# Mutating an antibody against a phage tail assembly chaperone

The target is a tail assembly chaperone, or possibly one domain of it, from the tailed phages (Caudoviricetes). The site is largely helical and mixes acidic side chains with hydrophobic patches. Every structure and binding effect described here comes from computation, and none has been measured in a laboratory.

Target sequence: MKITKVSALSGKTNEMDLDITEDRLLAWQNAADDDPNRFVQHAFPDLTDDEREFLITGVTQEEWDATFPPEEEDMDEADWVGR

Starting antibody Fv: VH: QVQLVQSGAEVKKPGSSVKVSCKASGYAFTIQWFHWVRQAPGQGLEWIGYIYLYNGEIEYNQKFKDKATITADESTNTAYMELSSLRSEDTAVYYCARSMFGKYYWGQGTLVTVSS VL: DIQMTQSPSTLSASVGDRVTITCSASSSVNSVHWYQQKPGKAPKLLIYTTSKLMSGVPARFSGSGSGTEFTLTISSLQPDDFATYYCHQYNNGRMTFGQGTKVEVK

Computed backbone of the complex, before any changes:
């Protein structure tokens, strides 16, 4: 089903097509405080990490990587030796 | 740039407690998963638990549920882990790590030594 | 919880060797991450999401697998690669580590 959420990072409205039913989504959202399936990783073990994160925050991996580029060791070993 | 700086080494007596801090630099502190992991001398990595401030979610490894207490302070971008009722087998390097989308960044580690 | 089992526990190799480390999950997982750790240092993430290299990781490292079986391969071992390697299963928050594989000089 198509899920639409406002991103906690950018404030933009993001959409993702997830292979879940509305009944599964509602069951997770309404899980009791003592139900282990209140945790997204337990409720949706079949989804990817970015799909599960989208369900919580509306943040996508593309958005995250654009905002926080991978930290890079931008000096090679030759530069260190030649200092 | 994501950098984690942990508090200094501690030497503790059995039965006491210790609180380890992990200060995160950078942004988005509340929308990252914040983990604690330990490594006893000569041993492998052992997950203790996480905190996810976005929804207030905390989960512990069952082994550590009565040993560790994980908290955080959003105003200082600092995660904390308190260990109670320390025993000699709690001697280890304690790491904090933050994660998002499968990428993990680790602190430098905090050595906690428990001896009489 | 899902258990991660690495094989071998210790591997003796020479510079230039092809090294393969395996990680078996007790039930199907979406992906596995691989770390390198040297004595006195924090673990360093090499590969995330089974096969994606972290920035700055040499191309001789590769990862593959699906379901319950995953591998880390070093195509031509270099002196800097003698270390302990851990696999880890990611579940948004919960972490489960393999017991480690020490790669040591033959």
């Amino acid at each position: 089903m198509k899920i639409t959420k406002v991103s906690a990072l950018s404030g933009k409205t993001n959409e993702m097509d997830l292979d879940i039913t509305e009944d599964r989504l509602l069951a997770w959202q309404n899980a009791a405080d003592d139900d282990p399936n209140r945790f997204v990783q337990h409720a949706f073990p079949d989804l990817t990490d970015d799909e599960r994160e989208f369900l919580i925050t509306g943040v996508t991996q593309e958005e995250w990587d654009a905002t926080f580029p991978p930290e890079e060791e931008d000096m090679d070993e030759a530069d260190w030796v030649g200092r | 740039q994501v950098q984690l700086v942990q508090s200094g080494a501690e030497v503790k007596k059995p039965g006491s407690s210790v609180k380890v801090s992990c200060k995160a630099s950078g942004y988005a502190f509340t929308i990252q998963w914040f983990h604690w992991v330990r490594q006893a001398p000569g041993q492998g990595l052992e997950w203790i638990g996480y905190i996810y401030l976005y929804n207030g979610e905390i989960e512990y490894n069952q082994k550590f549920k009565d040993k560790a207490t994980i908290t955080a302070d959003e105003s200082t971008n600092t995660a904390y882990m308190e260990l109670s009722s320390l025993r000699s087998e709690d001697t280890a390097v304690y790491y904090c790590a933050r994660s998002m989308f499968g990428k993990y960044y680790w602190g430098q580690g905090t050595l906690v030594t428990v001896s009489s | 919880d899902i258990q991660m089992t690495q094989s071998p526990s210790t591997l003796s190799a020479s510079v230039g060797d092809r090294v393969t480390i395996t990680c078996s999950a007790s039930s199907s997982v979406n992906s596995v991450h691989w770390y390198q750790q040297k004595p006195g240092k924090a673990p360093k993430l090499l590969i995330y999401t089974t096969s994606k290299l972290m920035s700055g990781v040499p191309a001789r490292f590769s990862g593959s697998g699906s379901g319950t079986e995953f591998t880390l391969t070093i195509s031509s071992l270099q002196p800097d690669d003698f270390a302990t390697y851990y696999c880890h299963q990611y579940n948004n928050g919960r972490m489960t580590f393999g017991q480690g594989t020490k790669v040591e000089v033959k």

HC and LC mark the antibody's heavy and light chains, and numbering runs sequentially along each chain. At the outset, HC Phe101 lies against target Asp50, Glu53, Val59, Thr60, Gln61 and Trp64. HC Trp33 and HC Tyr52 hydrogen-bond to target Glu53, while HC Lys103 forms a salt bridge with target Asp65. Each step mutates the best design so far, called the parent, and is compared with it.

## HC p.Tyr54His

Can histidine stand in for HC Tyr54 in CDR-H2? The variant is predicted to bind worse, so the parent stays. Tyrosine rests on target Ala8, Ile56 and Thr57, a largely nonpolar patch that may suit a smaller, more polar ring less well. The variant has no reliable pose to confirm this.

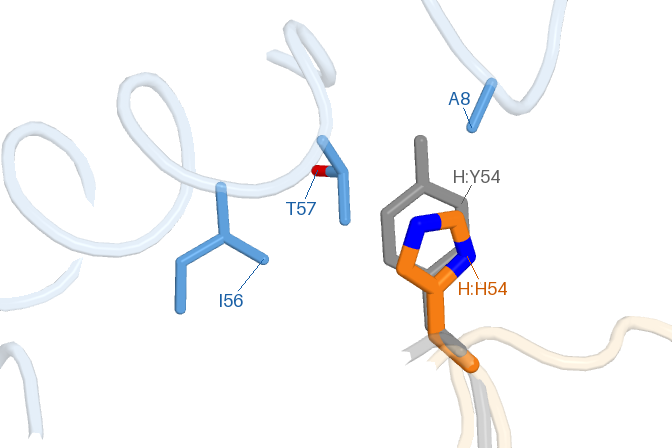
HC p.Tyr54His is overlaid on the parent's pose, with the old side chain gray, the new one orange, and target Ala8, Ile56 and Thr57 blue. Throughout, dashed lines are the polar contacts of just the one model drawn; some don't hold up in repeat predictions, and the text doesn't count them.

## HC p.Tyr54Ser / HC p.Phe101Arg / LC p.Gly93Asp

What if serine at HC 54 comes with arginine at HC 101 and aspartate at LC 93? Predicted affinity decreases sharply, and all three are dropped. Aromatic packing is removed from both CDR-H2 and CDR-H3, and a charge replaces the CDR-L3 glycine that grazes target Gln41. The lost rings are plausible causes, but the new pose is uncertain and the effects cannot be separated.

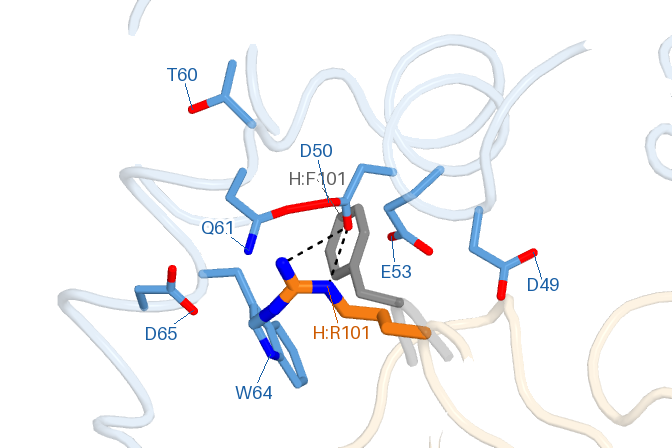
HC p.Phe101Arg is shown among target Asp49, Asp50, Glu53, Trp64 and Asp65.

## LC p.Tyr90Asp

How does aspartate fare in place of LC Tyr90 in CDR-L3? This design is predicted to bind better and becomes the parent. Tyrosine only brushes target Asp49 and Arg52. The new carboxylate sits near target Asp49, which would ordinarily repel it, but the backbone of neighboring LC Asn91 gains a hydrogen bond to target Arg52. That bond may outweigh the repulsion.

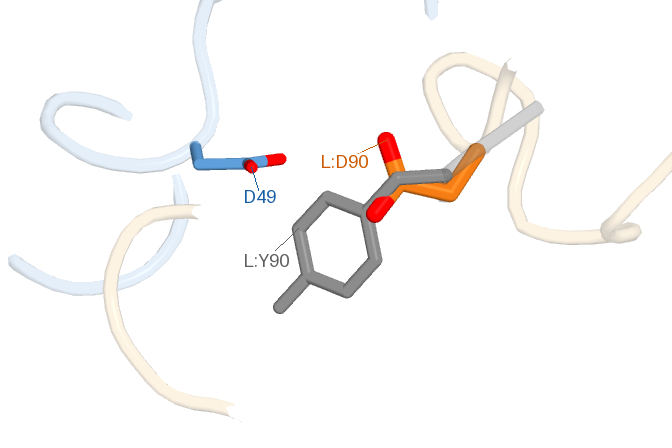
LC p.Tyr90Asp appears beside target Asp49.

## LC p.Asn30Val

What does valine do at LC 30 in CDR-L1? It is predicted to destabilize the complex, so asparagine stays. The asparagine amide hydrogen-bonds to the backbone of target Leu47, whereas valine has no polar side-chain group and merely skims target Pro45. The pose shifts, and hydrogen bonds from HC Glu59 to target Gln41 and from LC Asn91 to target Arg52 disappear. The amide may therefore help position the antibody.

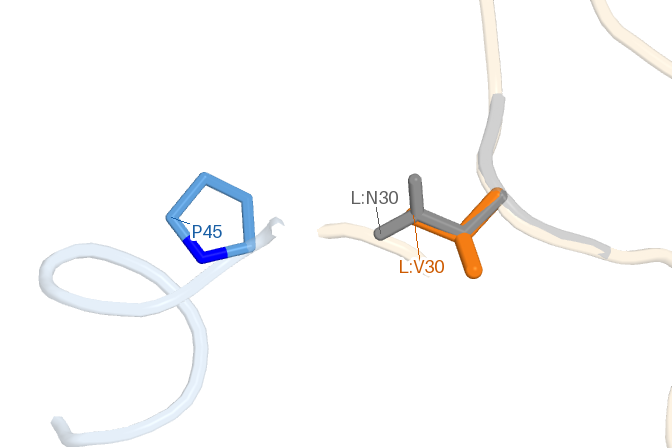
LC p.Asn30Val is shown near target Pro45, with the parent overlaid on the new pose.

## HC p.Phe101Leu

Can leucine fill the place of HC Phe101 in CDR-H3? The variant is predicted to bind far worse and is discarded. Leucine still meets target Asp50, Glu53, Gln61 and Trp64 but misses Val59 and Thr60. HC Met100 picks up target Val59, while HC Glu59 loses its hydrogen bond to target Gln41. Hydrophobicity alone seems insufficient here without the reach and flat shape of the ring.

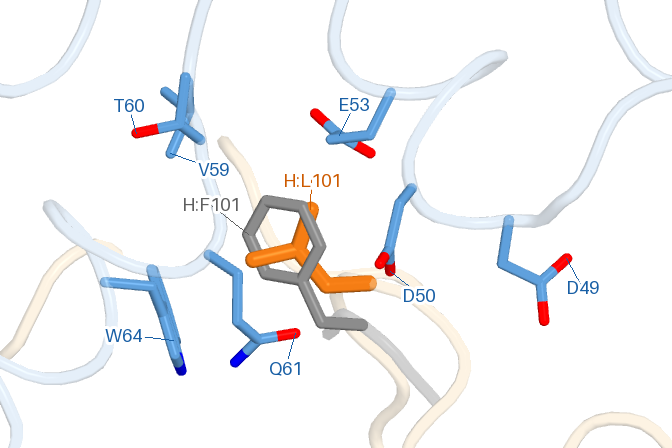
HC p.Phe101Leu is shown with target Glu53, Val59, Thr60, Gln61 and Trp64.

## HC p.Glu57Asp / LC p.Asn92Thr / LC p.Met95Glu

What follows from aspartate at HC 57, threonine at LC 92 and glutamate at LC 95? Predicted affinity increases, and all three enter the parent. The shorter acid in CDR-H2 still lies against target Phe39. In CDR-L3, position 92 trades a backbone hydrogen bond to target His42 for glancing contact with target Gln41 and Arg52, and position 95 has no consistent contact before or after. These contacts do not explain the gain or single out a mutation.

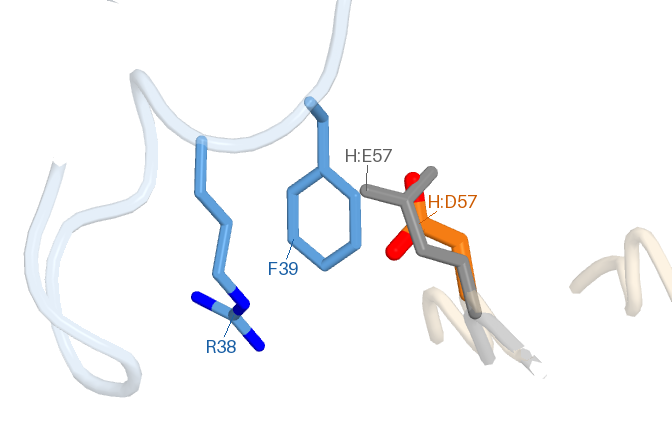
HC p.Glu57Asp appears beside target Arg38 and Phe39.

## HC p.Gly102Lys / LC p.Asn30Thr / LC p.Gly93Met

How does the complex respond to lysine at HC 102, threonine at LC 30 and methionine at LC 93? The combination is predicted to destabilize it greatly and is set aside. In the parent, LC Asn30 hydrogen-bonds to the target backbone at Pro45, Asp46 and Leu47. HC Gly102 grazes target Asp49, and LC Gly93 grazes target Gln41 and His42. Long side chains may crowd the glycine positions, or threonine may miss the amide's bonds, but the variant cannot be placed reliably enough to tell.

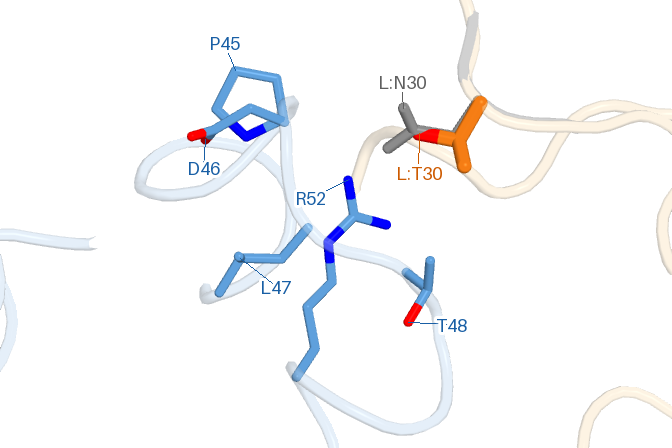
LC p.Asn30Thr is overlaid on the parent's pose near target Pro45, Asp46 and Leu47.

## HC p.Tyr50Gln / HC p.Tyr52Trp

What happens when HC Tyr50 becomes glutamine and HC Tyr52 becomes tryptophan? Predicted affinity decreases, and both CDR-H2 tyrosines stay. Their respective hydrogen bonds to target Gln41 and Glu53 are lost in the variant, although tryptophan covers target Glu53, Ile56 and Thr57. New hydrogen bonds, from the HC Phe101 backbone to target Glu53 and from LC Tyr48 to target Gln61, apparently do not compensate.

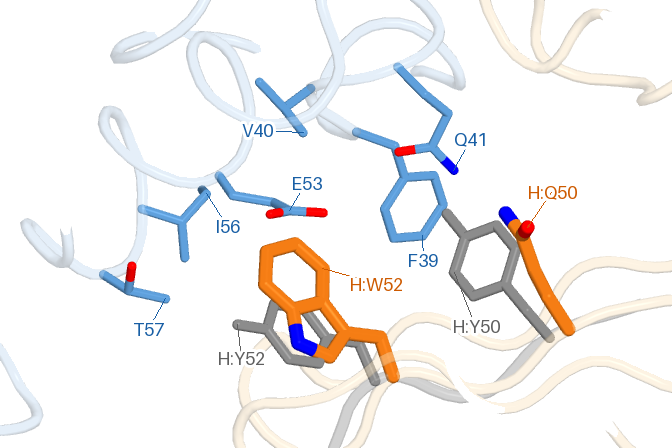
HC p.Tyr50Gln / HC p.Tyr52Trp is shown with target Gln41, Glu53, Ile56 and Thr57.

## HC p.Tyr54Phe

Does it matter if HC Tyr54 loses its hydroxyl and becomes phenylalanine? Predicted affinity is essentially unchanged, and the parent keeps tyrosine. Either ring rests on target Ala8, Ile56 and Thr57, and the loss of the bond between LC Asn30 and target Asp46 has no evident cost. Together with the histidine result, this suggests that the hydrophobic ring is what counts.

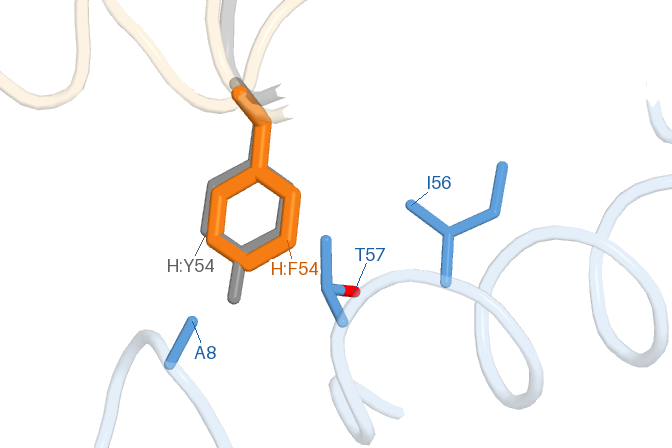
HC p.Tyr54Phe appears with target Ala8, Ile56 and Thr57.

## HC p.Phe101Tyr

What about the reverse exchange, phenylalanine to tyrosine at HC 101? This variant is predicted to bind much worse, so phenylalanine remains. No dependable pose emerges. The parent's ring is surrounded by target residues including Glu53, Val59 and Trp64, so an added hydroxyl may lack room or be buried without a partner.

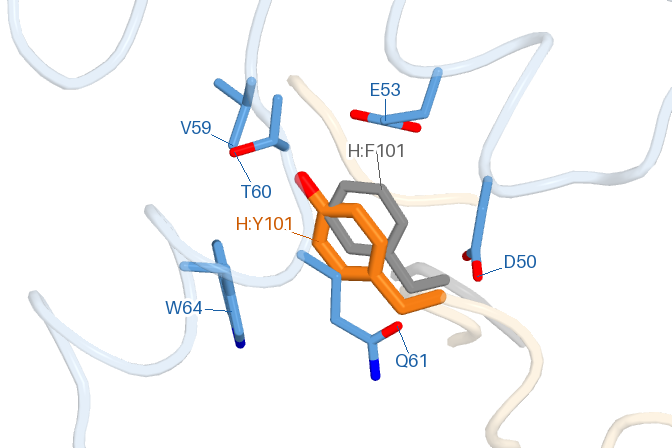
HC p.Phe101Tyr is shown among target Asp50, Glu53, Val59, Thr60, Gln61 and Trp64.

## HC p.Tyr105His / LC p.Thr92Met

What comes of histidine at HC 105 and methionine at LC 92? The pair is predicted to destabilize the complex and is not kept. Faint contact at HC 105, in CDR-H3, moves from target Glu73 to Glu71. Methionine brushes target Gln41, His42 and Pro45, where threonine brushes target Gln41 and Arg52. LC Asn30 loses its bond to target Asp46, but that also happens with the neutral HC p.Tyr54Phe, so the cause remains unclear.

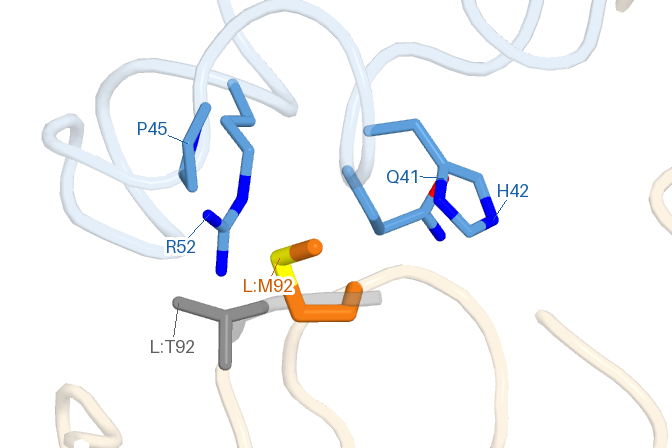
LC p.Thr92Met appears near target Gln41, His42, Pro45 and Arg52.

## LC p.Asn91Tyr

How does tyrosine compare with asparagine at LC 91? The two designs are predicted to bind about equally, and the parent stands. Tyrosine preserves the backbone hydrogen bond to target Arg52, leans on target Pro45 and Arg52, and bonds to that proline's backbone. Meanwhile, LC Asn30 loses its bond to target Asp46. Added contacts need not raise predicted affinity.

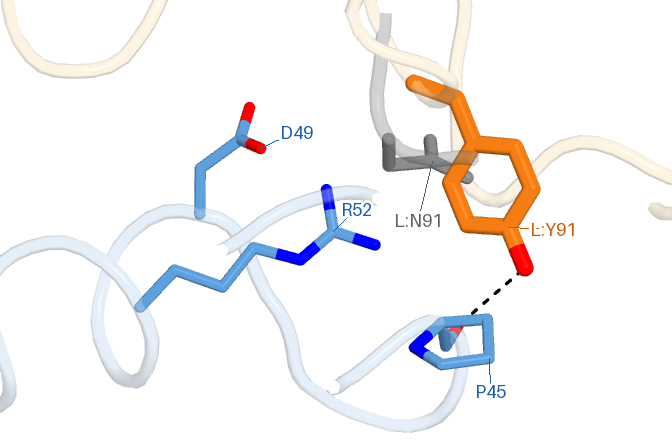
LC p.Asn91Tyr is shown with target Pro45, Asp49 and Arg52.

## HC p.Tyr50Ser

Can serine supply the hydroxyl at HC 50? Predicted affinity decreases, and tyrosine is retained. Serine makes no lasting contact, so the hydrogen bond to target Gln41 goes. HC Trp33 also loses its bond to target Glu53 and its packing against target Ile56. Tyrosine probably provides both reach and support for HC Trp33, whose packing also suffers in the earlier variant with glutamine here.

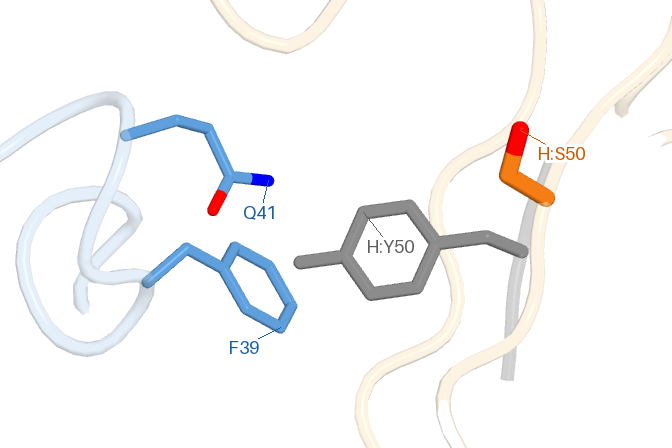
HC p.Tyr50Ser appears near target Phe39 and Gln41.

## HC p.Met100Ile / HC p.Tyr105Ile / LC p.Ser55Lys

What do isoleucines at HC 100 and HC 105 do alongside lysine at LC 55? The design is predicted to bind far worse and is dropped. In the parent, HC Met100 presses on target Glu53 and Trp64, HC Tyr105 skims target Glu73, and LC Ser55 in CDR-L2 skims target Glu73 and Asp74. Lysine might suit those acids, while branched isoleucine might fit poorly where flexible methionine sits. With the pose unresolved, no single mutation can be blamed.

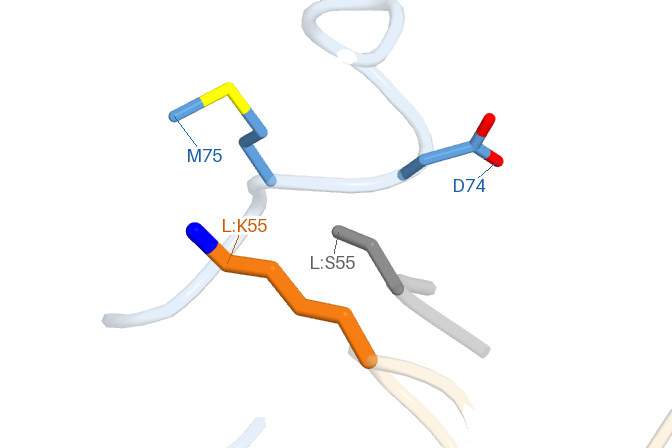
LC p.Ser55Lys is shown beside target Asp74 and Met75.

## HC p.Ile31Leu / LC p.Asn91Ser

What is the effect of leucine at HC 31 with serine at LC 91? Together they are predicted to stabilize the complex, and both join the parent. In CDR-H1, the parent's isoleucine contacts target Trp64, whereas leucine also reaches target Ala8 and Leu9. Serine keeps the backbone bond to target Arg52. Elsewhere, HC Tyr52 gains packing against target Thr57, and LC Gly93 forms a backbone-to-backbone hydrogen bond with target Gln41. Better hydrophobic fit, a resettled CDR-L3 or both could be responsible.

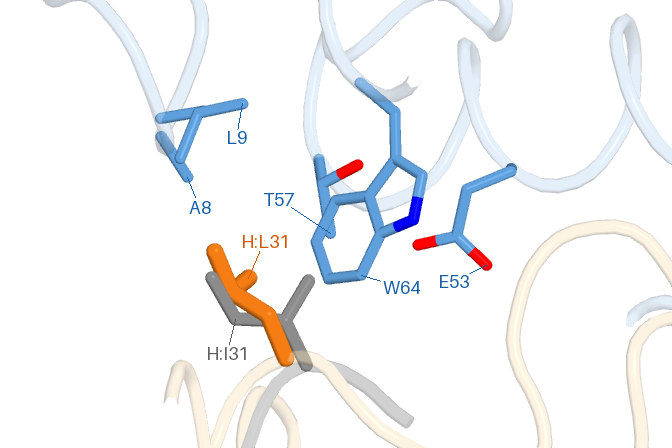
HC p.Ile31Leu is shown with target Ala8, Leu9 and Trp64.

## HC p.Gln32His

How does histidine serve in place of HC Gln32 in CDR-H1? The variant is predicted to bind worse, so glutamine stays. Both side chains lie against target Trp64. However, HC Tyr50 stops packing against target Gln41 and LC Gly93 loses its bond to that residue, which may outweigh a new salt bridge between HC Asp57 and target Arg38.

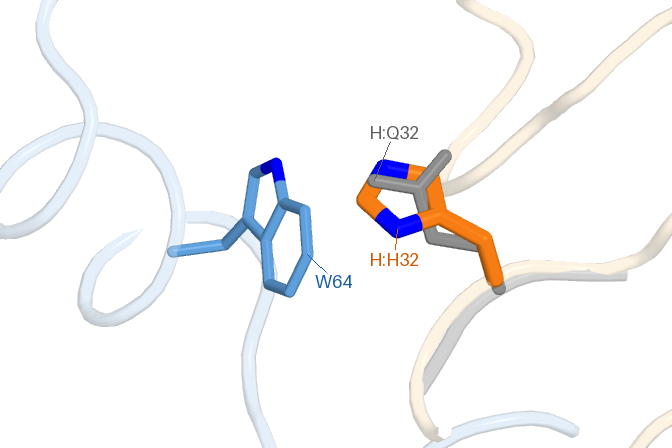
HC p.Gln32His appears beside target Trp64.

## HC p.Leu31Pro / HC p.Tyr52Met

What results from proline at HC 31 and methionine at HC 52? Predicted affinity decreases steeply, and the parent is unchanged. Proline constrains the backbone and may forfeit leucine's contact with target Ala8, Leu9 and Trp64. Methionine cannot donate tyrosine's hydrogen bond to target Glu53. Either could matter, but the variant's placement is too uncertain to say.

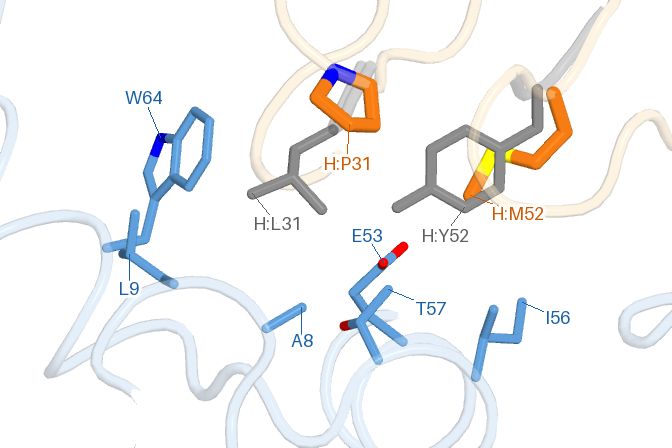
HC p.Leu31Pro / HC p.Tyr52Met is overlaid on the parent's pose near target Ala8, Leu9, Glu53, Ile56 and Trp64.

## The resulting design and what the target favors

The best design carries HC p.Ile31Leu / HC p.Glu57Asp / LC p.Tyr90Asp / LC p.Asn91Ser / LC p.Asn92Thr / LC p.Met95Glu. It is predicted to bind far better than the starting antibody, and its interface is modelled with confidence.

Final sequence: VH: QVQLVQSGAEVKKPGSSVKVSCKASGYAFTLQWFHWVRQAPGQGLEWIGYIYLYNGDIEYNQKFKDKATITADESTNTAYMELSSLRSEDTAVYYCARSMFGKYYWGQGTLVTVSS VL: DIQMTQSPSTLSASVGDRVTITCSASSSVNSVHWYQQKPGKAPKLLIYTTSKLMSGVPARFSGSGSGTEFTLTISSLQPDDFATYYCHQDSTGRETFGQGTKVEVK

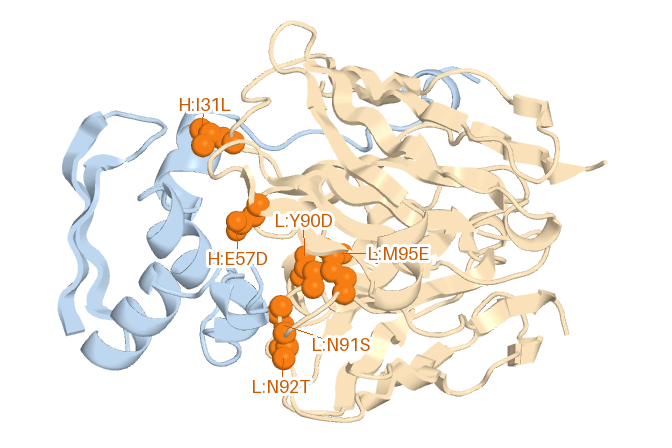
The final complex shows the target in pale blue and the antibody in pale orange, with side chains that differ from the start as orange spheres.

The predictions favor an interface built on heavy-chain aromatics. HC 101 calls for phenylalanine against the target surface around Val59 and Trp64, while HC 54 accepts tyrosine or phenylalanine over target Ile56. Tyrosine is favored at HC 50 for reaching target Gln41. It also appears to suit HC 52, bonding to target Glu53 alongside HC Trp33, although that position is only mutated in combinations.

On the light chain, the predictions favor asparagine at LC 30 to engage the target backbone, and aspartate over tyrosine at LC 90, with the LC 91 backbone bonded to target Arg52. HC Leu31 and LC Ser91 are supported only as a pair, and HC Asp57, LC Thr92 and LC Glu95 only as a group.

The predictions argue against replacing HC Phe101 even with close relatives, shrinking the rings at HC 50 or HC 54, putting histidine at HC 32, or removing the amide at LC 30. Although the site is acidic, every combination that adds lysine or arginine is predicted to bind far worse. Each also alters an established contact, so the safer inference is to preserve packing and hydrogen bonds before pursuing opposite charges.